The target is the L-amino acid N-acyltransferase YncA from Bacillaceae.

Target sequence: MTIRRATHNEIAIIRSYGDKVRDEASLGYLANSPYAAEELKGFNDYFISEDKGVIQGWVLVGESFDYYTSQTTGMILELYVFKEHRNRGLGKILIKSALSYFKHLGLNRIHLNVFSGNHAKKLYEKLGFKEVSTVMEKKI

Starting binder sequence: RRRRLLLILEAFLDLIEDILEDDDLGPLDDDDRRIRIDEDDDGRVEVIVAVDDDDDGDYYEYIFEFKFDEDDNNFEFTWKTRRRR

Backbone model:
Amino acid sequence: MTIRRATHNEIAIIRSYGDKVRDEASLGYLANSPYAAEELKGFNDYFISEDKGVIQGWVLVGESFDYYTSQTTGMILELYVFKEHRNRGLGKILIKSALSYFKHLGLNRIHLNVFSGNHAKKLYEKLGFKEVSTVMEKKI
Amino acid sequence: RRRRLLLILEAFLDLIEDILEDDDLGPLDDDDRRIRIDEDDDGRVEVIVAVDDDDDGDYYEYIFEFKFDEDDNNFEFTWKTRRRR
Repeated sequence: MTIRRATHNEIAIIRSYGDKVRDEASLGYLANSPYAAEELKGFNDYFISEDKGVIQGWVLVGESFDYYTSQTTGMILELYVFKEHRNRGLGKILIKSALSYFKHLGLNRIHLNVFSGNHAKKLYEKLGFKEVSTVMEKKI
Repeated sequence: RRRRLLLILEAFLDLIEDILEDDDLGPLDDDDRRIRIDEDDDGRVEVIVAVDDDDDGDYYEYIFEFKFDEDDNNFEFTWKTRRRR
């Protein structure tokens, strides 16, 4: 079992799942959204969980500068574990590995977004994440 | 720098405890645990946790290896199990 940075070829493989991952994470809200795909194109810091060369899941990390506080915030932009590898703690390990990475960079404020109804919210809450804000939508 | 290494080591031990807990094993300070920690010249840290399987003949070892590359802001974390005796 290894947690490591993805290679260029592995990033290409990971991105081929991009639409499926966003659809699953948003419970269909982001299906085929070109805006959501464009938002992630600038980020390449994928860390994978693999065993004997088989990719089991990944976390995408990034940084964002908060203009109002003049502070850099770490971001967890994507978390995915293939169905056959779920319920084995890999999601927790990938998130904790991302937190260790941010600690190494000297970053202590970490943000993520989770869609309503996504069960990963329970995992994030167990790991100490708390809600800061909520995006609400009304169609007129 | 040394404070950053200590913080990283603390997070590494947290990952080890999470992996052991996910396999329904006790904490690192369990009476049946033998723990060795080695650091090599390249900055790799190895943590070996010996786990008895309730028989006097056999032991499982969890071998955790951790390496930071400060030049690339990169890390690798690997673990495996092996049977001893």

Every structure and every effect on binding described here is a computational prediction, not a measurement.

## Variant 1: Phe75→Asp

Phe75, on the binder's fourth strand, packs against the target's Ile3, Phe47, Ser97 and Tyr101. The Phe75→Asp variant is predicted to bind worse than the starting design, which remains the incumbent, the best design so far. No reliable pose emerges. A small, charged side chain is probably a poor substitute for a ring in this largely hydrophobic pocket.

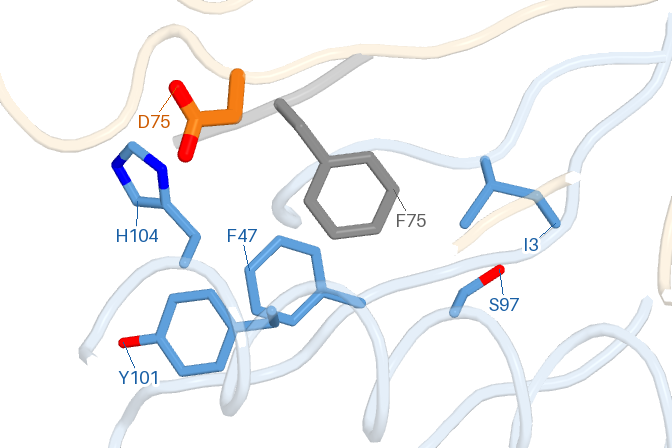
Phe75→Asp laid onto the earlier design's pose, with the old side chain in gray, the new one in orange, and target Ile3, Phe47, Ser97, Tyr101 and His104 in blue. In every panel, a dashed line is a polar contact in that particular model; the text counts only contacts that most of the models share.

## Variant 2: Ala11→Ser/Asp18→Ala/Ile19→Val

On the binder's first helix, Ala11 touches target Ser100, Asp18 lies against Lys92 and forms a salt bridge with Lys96, and Ile19 meets Ile93. Given these changes, the binder is predicted to bind better, and this variant becomes the incumbent.

Ser11 grazes Ser100, Lys103 and His104, Ala18 rests on Lys96, and Val19 only brushes Ile93. Binder Glu21 gains a salt bridge with Lys92. Smaller side chains at 18 and 19 may let the helix settle differently, but no single change can take the credit.

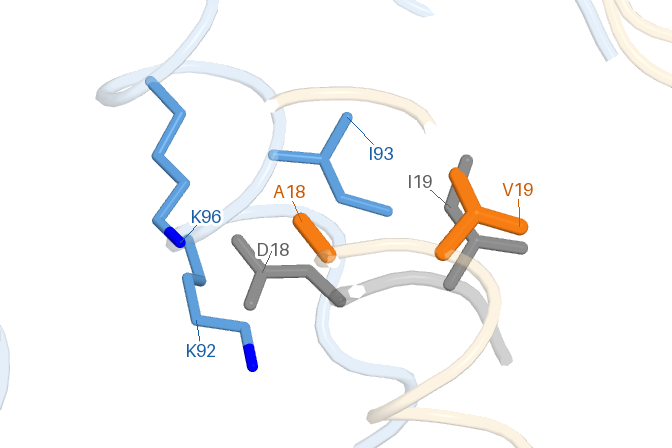
Asp18→Ala and Ile19→Val beside target Lys92, Ile93 and Lys96.

## Variant 3: Ile8→Ala/Ser11→Asn/Phe68→Gln

Binder Ile8 and, from the third strand, Phe68 both contact target His104, which Ser11 also grazes. Computationally, this variant binds comparably to the incumbent, and it is not kept. Ala8 loses steady contact, Asn11 makes a backbone hydrogen bond to Ser100, and Gln68 still reaches His104. Gains and losses may cancel, or each may be small.

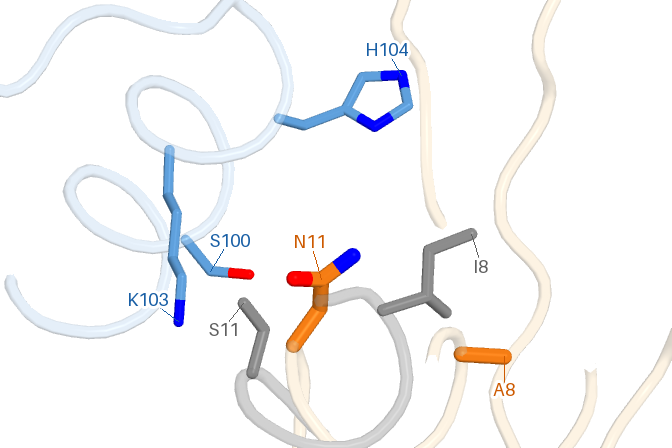
Ser11→Asn and Ile8→Ala near target Ser100, Lys103 and His104.

## Variant 4: Phe75→Thr

The binder's Phe75 ring sits among target Ile3, Phe47, Ser97 and Tyr101. After Phe75→Thr, the modelled interface is plausibly less stable, so phenylalanine stays. Thr75 makes only glancing contact with Ile3 and Arg4, and binder Leu15 loses touch with Ser97. Threonine suits a strand and carries no charge, but it seems too short to fill the pocket.

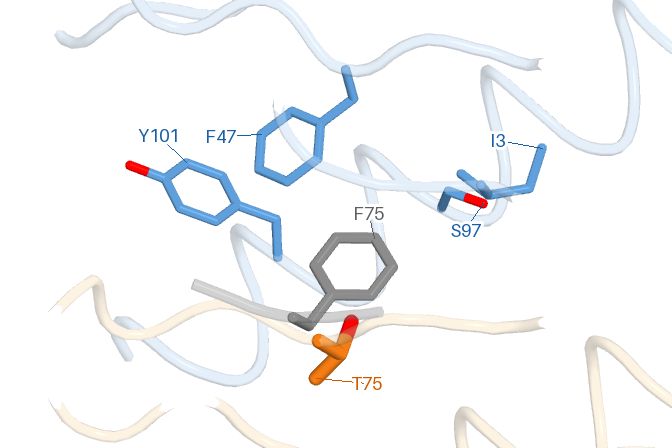
Phe75→Thr with target Ile3, Phe47, Ser97 and Tyr101.

## Variant 5: Asn74→Arg

Asn74, on the binder's fourth strand, lies against target Arg5. When Asn74→Arg is introduced, predicted binding weakens, and the change is dropped. Arg74 finds no lasting target contact, perhaps because Arg5 repels its positive charge.

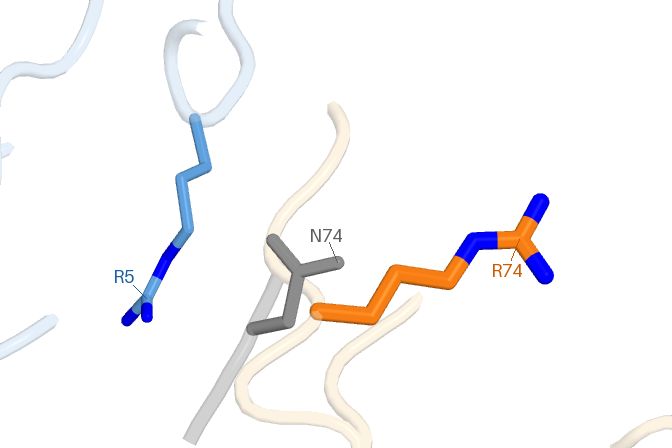
Asn74→Arg next to target Arg5.

## Variant 6: Leu7→Val/Ala18→Glu/Phe77→Tyr

Binder Leu7 has no steady target contact, Ala18 touches Lys96, and Phe77 both packs against target Ile3 and pairs with its backbone. It would seem that these changes leave predicted affinity far lower, and the incumbent stands. Without a dependable pose, the cause is unclear. Valine favors helices less than leucine does, and tyrosine may bring a hydroxyl into nonpolar surroundings, but neither is tested alone.

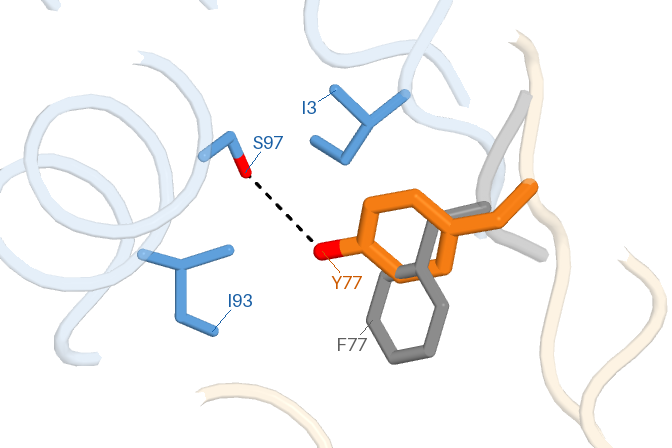
Phe77→Tyr with target Ile3, Ile93 and Ser97.

## Variant 7: Leu7→Ile/Phe75→His/Phe77→Leu

Binder Leu7 makes no regular contact with the target, while Phe75 occupies its pocket and Phe77 lies along target Ile3. This variant is predicted to bind worse and is set aside. Its placement on the target is uncertain. A smaller, more polar ring at 75 would fit the earlier losses there, though the other changes may contribute.

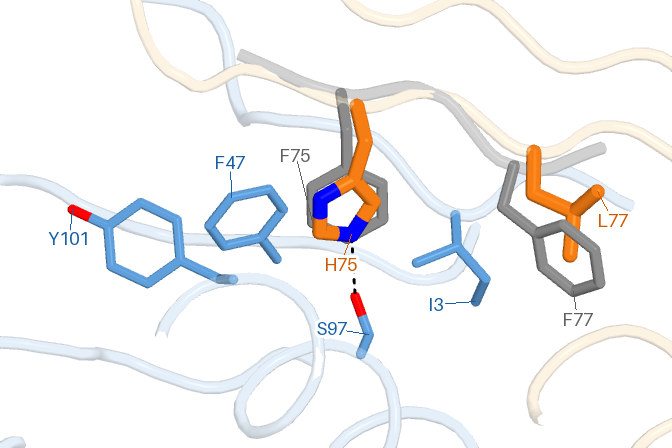
Phe75→His and Phe77→Leu with target Ile3, Phe47, Ser97 and Tyr101.

## Variant 8: Ala18→Pro

Ala18, in the binder's first helix, rests on target Lys96. With proline here, the binder is expected to bind worse, so alanine is retained. Pro18 touches Lys92, Ile93 and Lys96, and binder Glu10 gains a salt bridge with Lys103. However, proline lacks the amide hydrogen that helical bonding needs, and the resulting strain may outweigh the added contacts.

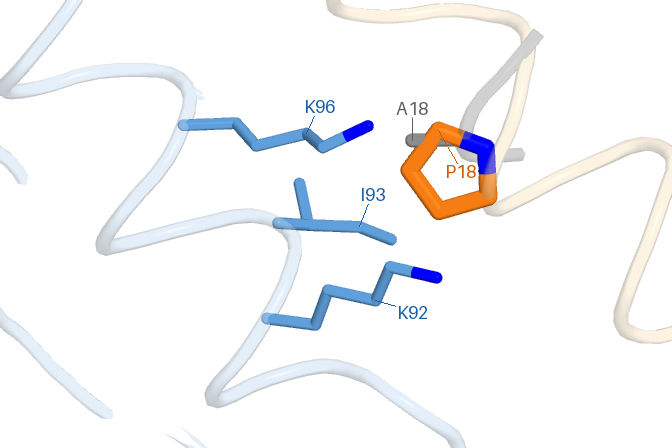
Ala18→Pro against target Lys92, Ile93 and Lys96.

## Variant 9: Leu15→Arg

Binder Leu15 packs against Lys96 and Ser97 on the facing target helix. Computationally, the Leu15→Arg variant binds much less favorably than the incumbent and is discarded. No trustworthy pose is found. The gap between the helices probably suits a compact nonpolar side chain better than a long, charged one.

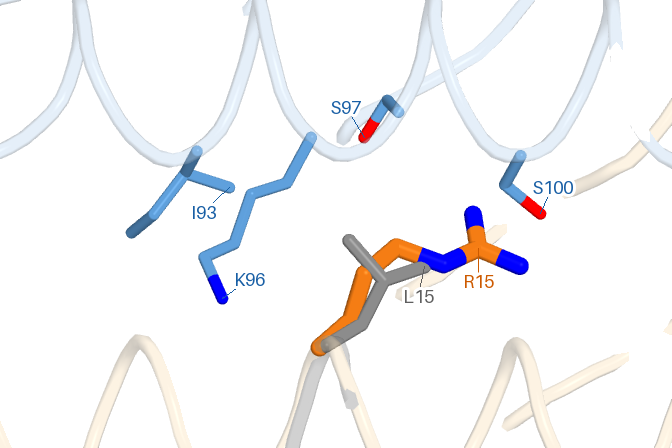
Leu15→Arg with target Ile93, Lys96, Ser97 and Ser100.

## Variant 10: Asn73→Arg

Asn73, on the binder's fourth strand, makes a backbone hydrogen bond to target Arg5 and touches Leu105. After Asn73→Arg, the modelled interface is plausibly more stable, and this variant takes over as the incumbent.

Arg73 keeps those contacts, adds packing on Tyr101 and forms a salt bridge with target Glu63. Elsewhere, binder Phe68 gains Tyr101 and Leu105, and Asp22 reaches Arg88, while Glu76 loses Thr2. Arginine probably suits this spot because its hydrocarbon stem covers nonpolar surface while its tip reaches an acid. At neighboring position 74, it found no such partner.

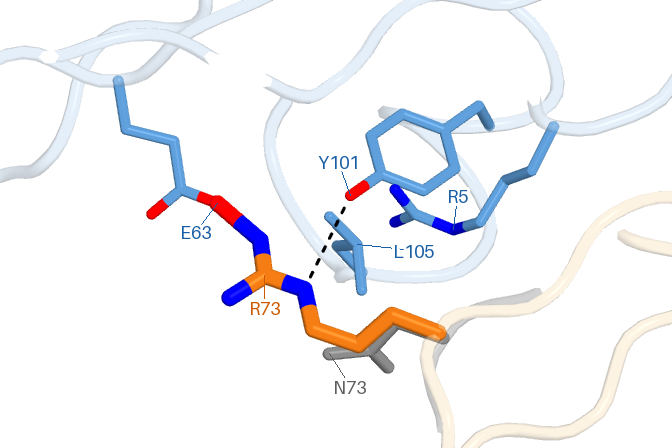
Asn73→Arg with target Arg5, Glu63, Tyr101 and Leu105.

## Variant 11: Ile8→Leu

Ile8, early in the binder's first helix, contacts target His104. When Ile8→Leu is introduced, predicted binding improves greatly, making this the new incumbent.

Leu8 also packs on His104, so the visible differences lie mostly nearby. Binder Glu10 gains a backbone hydrogen bond to Lys103. Ser11 trades its earlier contacts with Ser100 for a backbone hydrogen bond and also bonds to His104, while Asp22 loses Arg88. Leucine branches farther from the backbone and favors helices more than isoleucine does, which may seat this end of the helix better.

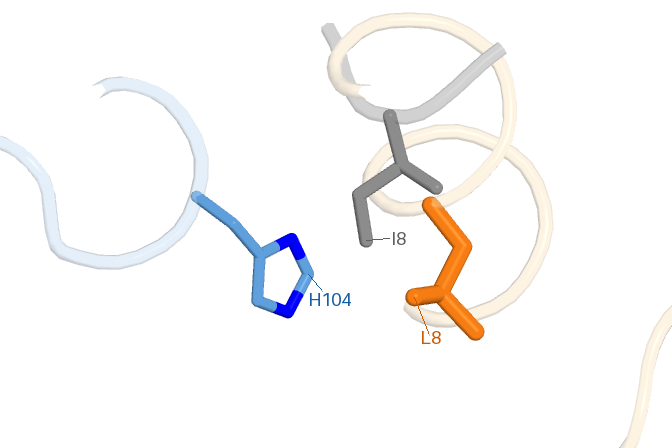
Ile8→Leu against target His104.

## Variant 12: Asp22→Trp/Glu70→Leu/Phe77→Val

Binder Asp22 forms a salt bridge with target Lys92, Glu70 hydrogen-bonds to His104 from a loop, and Phe77 pairs with the backbone of Ile3. It would seem that these changes leave predicted affinity much lower, and none is kept.

Trp22 spreads over Met1, Arg88, Gly89, Leu90 and Ile93 and bonds to the Arg88 backbone, but the salt bridge is gone. Leu70 touches His104 without a hydrogen bond, while Val77 keeps the strand pairing. The bonds that arrived with Leu8 also disappear. Lost polar contacts may outweigh the new packing, though the changes cannot be judged separately.

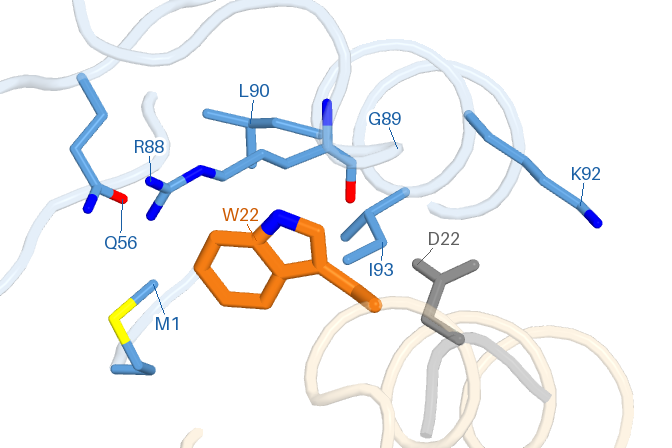
Asp22→Trp with target Met1, Arg88, Gly89, Leu90, Lys92 and Ile93.

## Variant 13: Phe75→Leu

In the incumbent, Phe75 still contacts target Ile3, Phe47, Ser97 and Tyr101. The Phe75→Leu variant is predicted to bind worse, so the ring is retained. Leu75 keeps Phe47 and Tyr101 and picks up Ser100, but loses Ile3 and Ser97. Binder Glu10 and Glu70 also lose their hydrogen bonds to the target. Being hydrophobic is apparently not enough, and the pocket seems to need phenylalanine's size and flat shape.

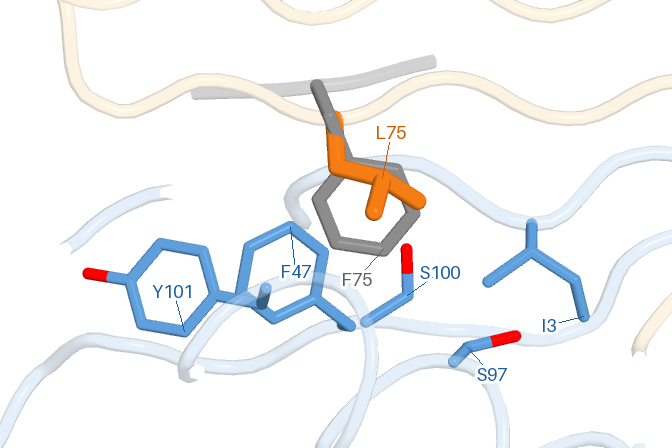
Phe75→Leu with target Ile3, Phe47, Ser97, Ser100 and Tyr101.

## Variant 14: Arg34→Lys

Arg34, on the binder's first strand, has no steady contact with the target. Given Arg34→Lys, the binder is expected to bind worse, and arginine stays. Lys34 makes no steady contact either, so the interface contacts do not explain the result.

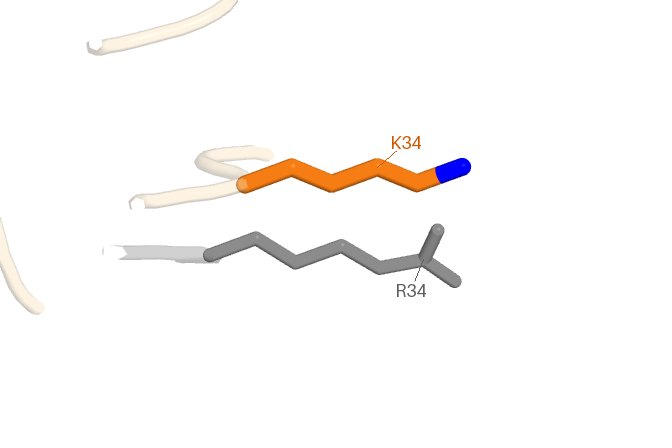
Arg34→Lys, with no target residue close enough to be drawn.

## Variant 15: Glu10→Gly/Ser11→Arg/Ala18→Tyr

Binder Glu10 makes a backbone hydrogen bond to target Lys103, Ser11 bonds to Ser100 and His104, and Ala18 touches Lys96. Computationally, this variant binds far less favorably than the incumbent, which stays in place.

Gly10 loses contact, and Arg11 keeps its hydrogen bonds but brings a positive charge close to Lys103. Tyr18 packs on Lys92, Ile93 and Lys96 and bonds to the Gly89 backbone. Binder Asp14 gains a salt bridge with Lys96, but Leu8, Phe12 and Glu21 lose their contacts with His104, Ser100 and Lys92, respectively. Repulsion, glycine's flexibility and tyrosine's bulk could each unsettle the helix.

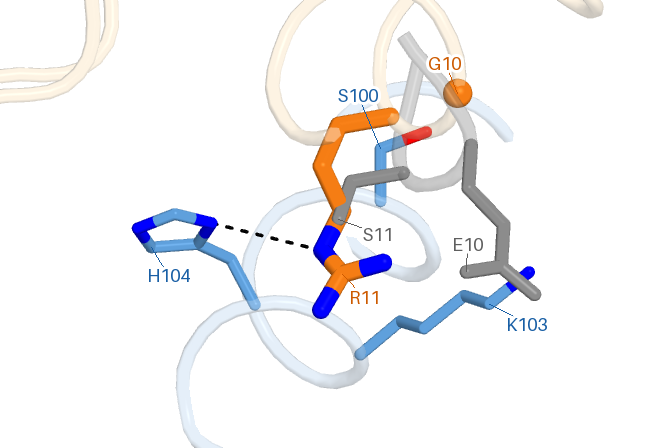
Ser11→Arg and Glu10→Gly near target Ser100, Lys103 and His104.

## Variant 16: Leu15→Glu

Binder Leu15 lies against target Lys96 and Ser97. After Leu15→Glu, the modelled interface is plausibly far less stable, and leucine remains. Glu15 keeps both contacts and hydrogen-bonds to Ser100, but forms no salt bridge with Lys96. Binder Glu10 and Glu70 lose their hydrogen bonds to the target. Since arginine also fares badly here, the likely problem is enclosing a charge of either sign between the helices.

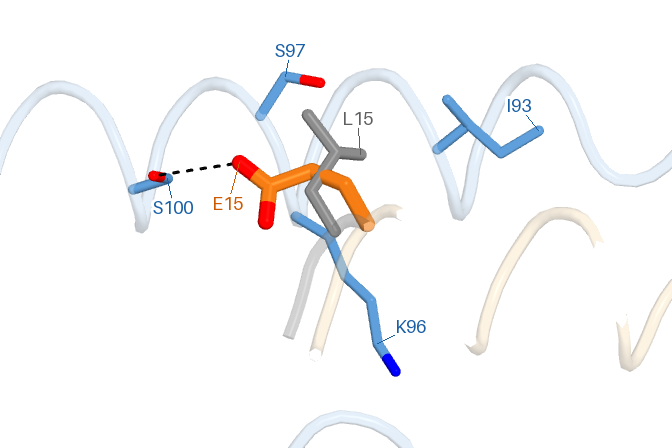
Leu15→Glu with target Ile93, Lys96, Ser97 and Ser100.

## Variant 17: Asn74→Asp

Binder Asn74 touches target Arg5. When Asn74→Asp is introduced, predicted binding is essentially unchanged, and the incumbent is kept. Asp74 holds that contact and adds a salt bridge with Arg5. The site tolerates a negative charge better than a positive one, but the attraction may only repay the cost of drawing the charged groups away from water.

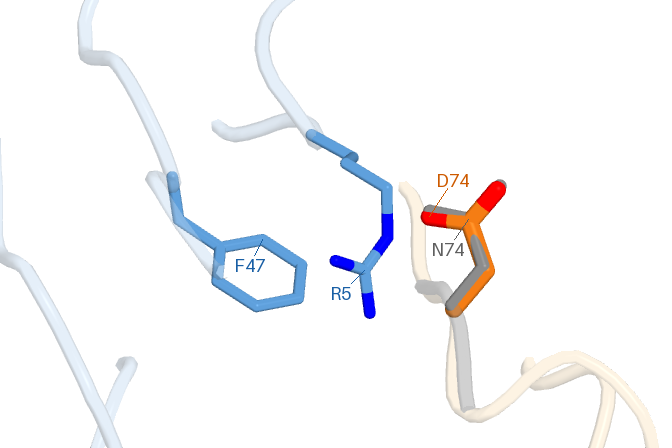
Asn74→Asp with target Arg5 and Phe47.

## Variant 18: Glu10→Asp

Binder Glu10 makes a backbone hydrogen bond to target Lys103. It would seem that Glu10→Asp leaves predicted affinity where it was, so the change is not adopted. Asp10 preserves the bond and adds a salt bridge with Lys103. Any benefit may be offset by aspartate's poorer fit in a helix.

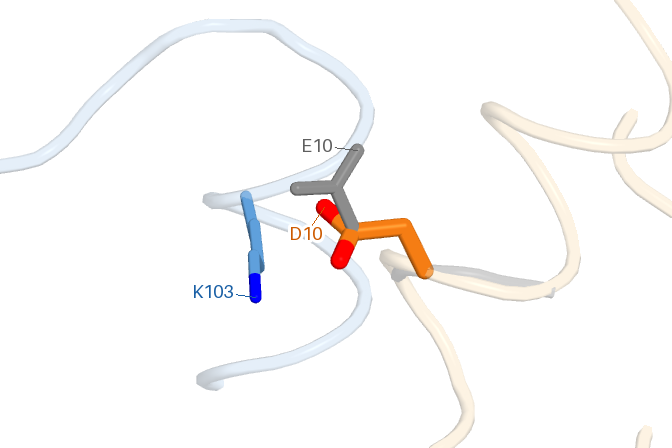
Glu10→Asp beside target Lys103.

## The resulting design

The best design overall is variant 11, which carries Ile8→Leu/Ala11→Ser/Asp18→Ala/Ile19→Val/Asn73→Arg. It is predicted to bind far better than the starting design, and its interface is modelled with confidence.

Final binder sequence: RRRRLLLLLESFLDLIEAVLEDDDLGPLDDDDRRIRIDEDDDGRVEVIVAVDDDDDGDYYEYIFEFKFDEDDRNFEFTWKTRRRR

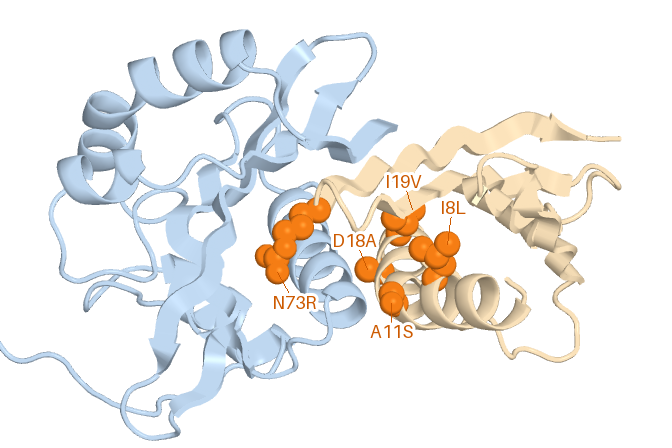
The final complex, with the target in pale blue, the binder in pale orange, and side chains that differ from the start as orange spheres.

## What this target wants

The predictions favor a binder that lays a strand along target Met1 to Arg5 and a helix along Lys92 to His104. On the strand, Phe77 and Trp79 pair with the target backbone. Position 75 prefers phenylalanine to aspartate, threonine or leucine in the pocket formed by Ile3, Phe47, Ser97 and Tyr101. Position 73 favors arginine, which lies across Tyr101 and Leu105 and reaches Glu63, while position 74 accepts asparagine or aspartate beside Arg5.

On the helix, the predictions favor leucine at 8 against His104 and leucine at 15 against Lys96 and Ser97. The best design also has a small polar residue at 11, alanine at 18, acids at 21 and 22 facing Lys92, and loop residue Glu70 bonded to His104, though their separate contributions are untested.

The predictions argue against charge at 15, proline at 18, arginine at 74 and smaller side chains at 75. Added contacts are not enough in themselves, since new salt bridges at 10 and 74 leave computed binding about the same.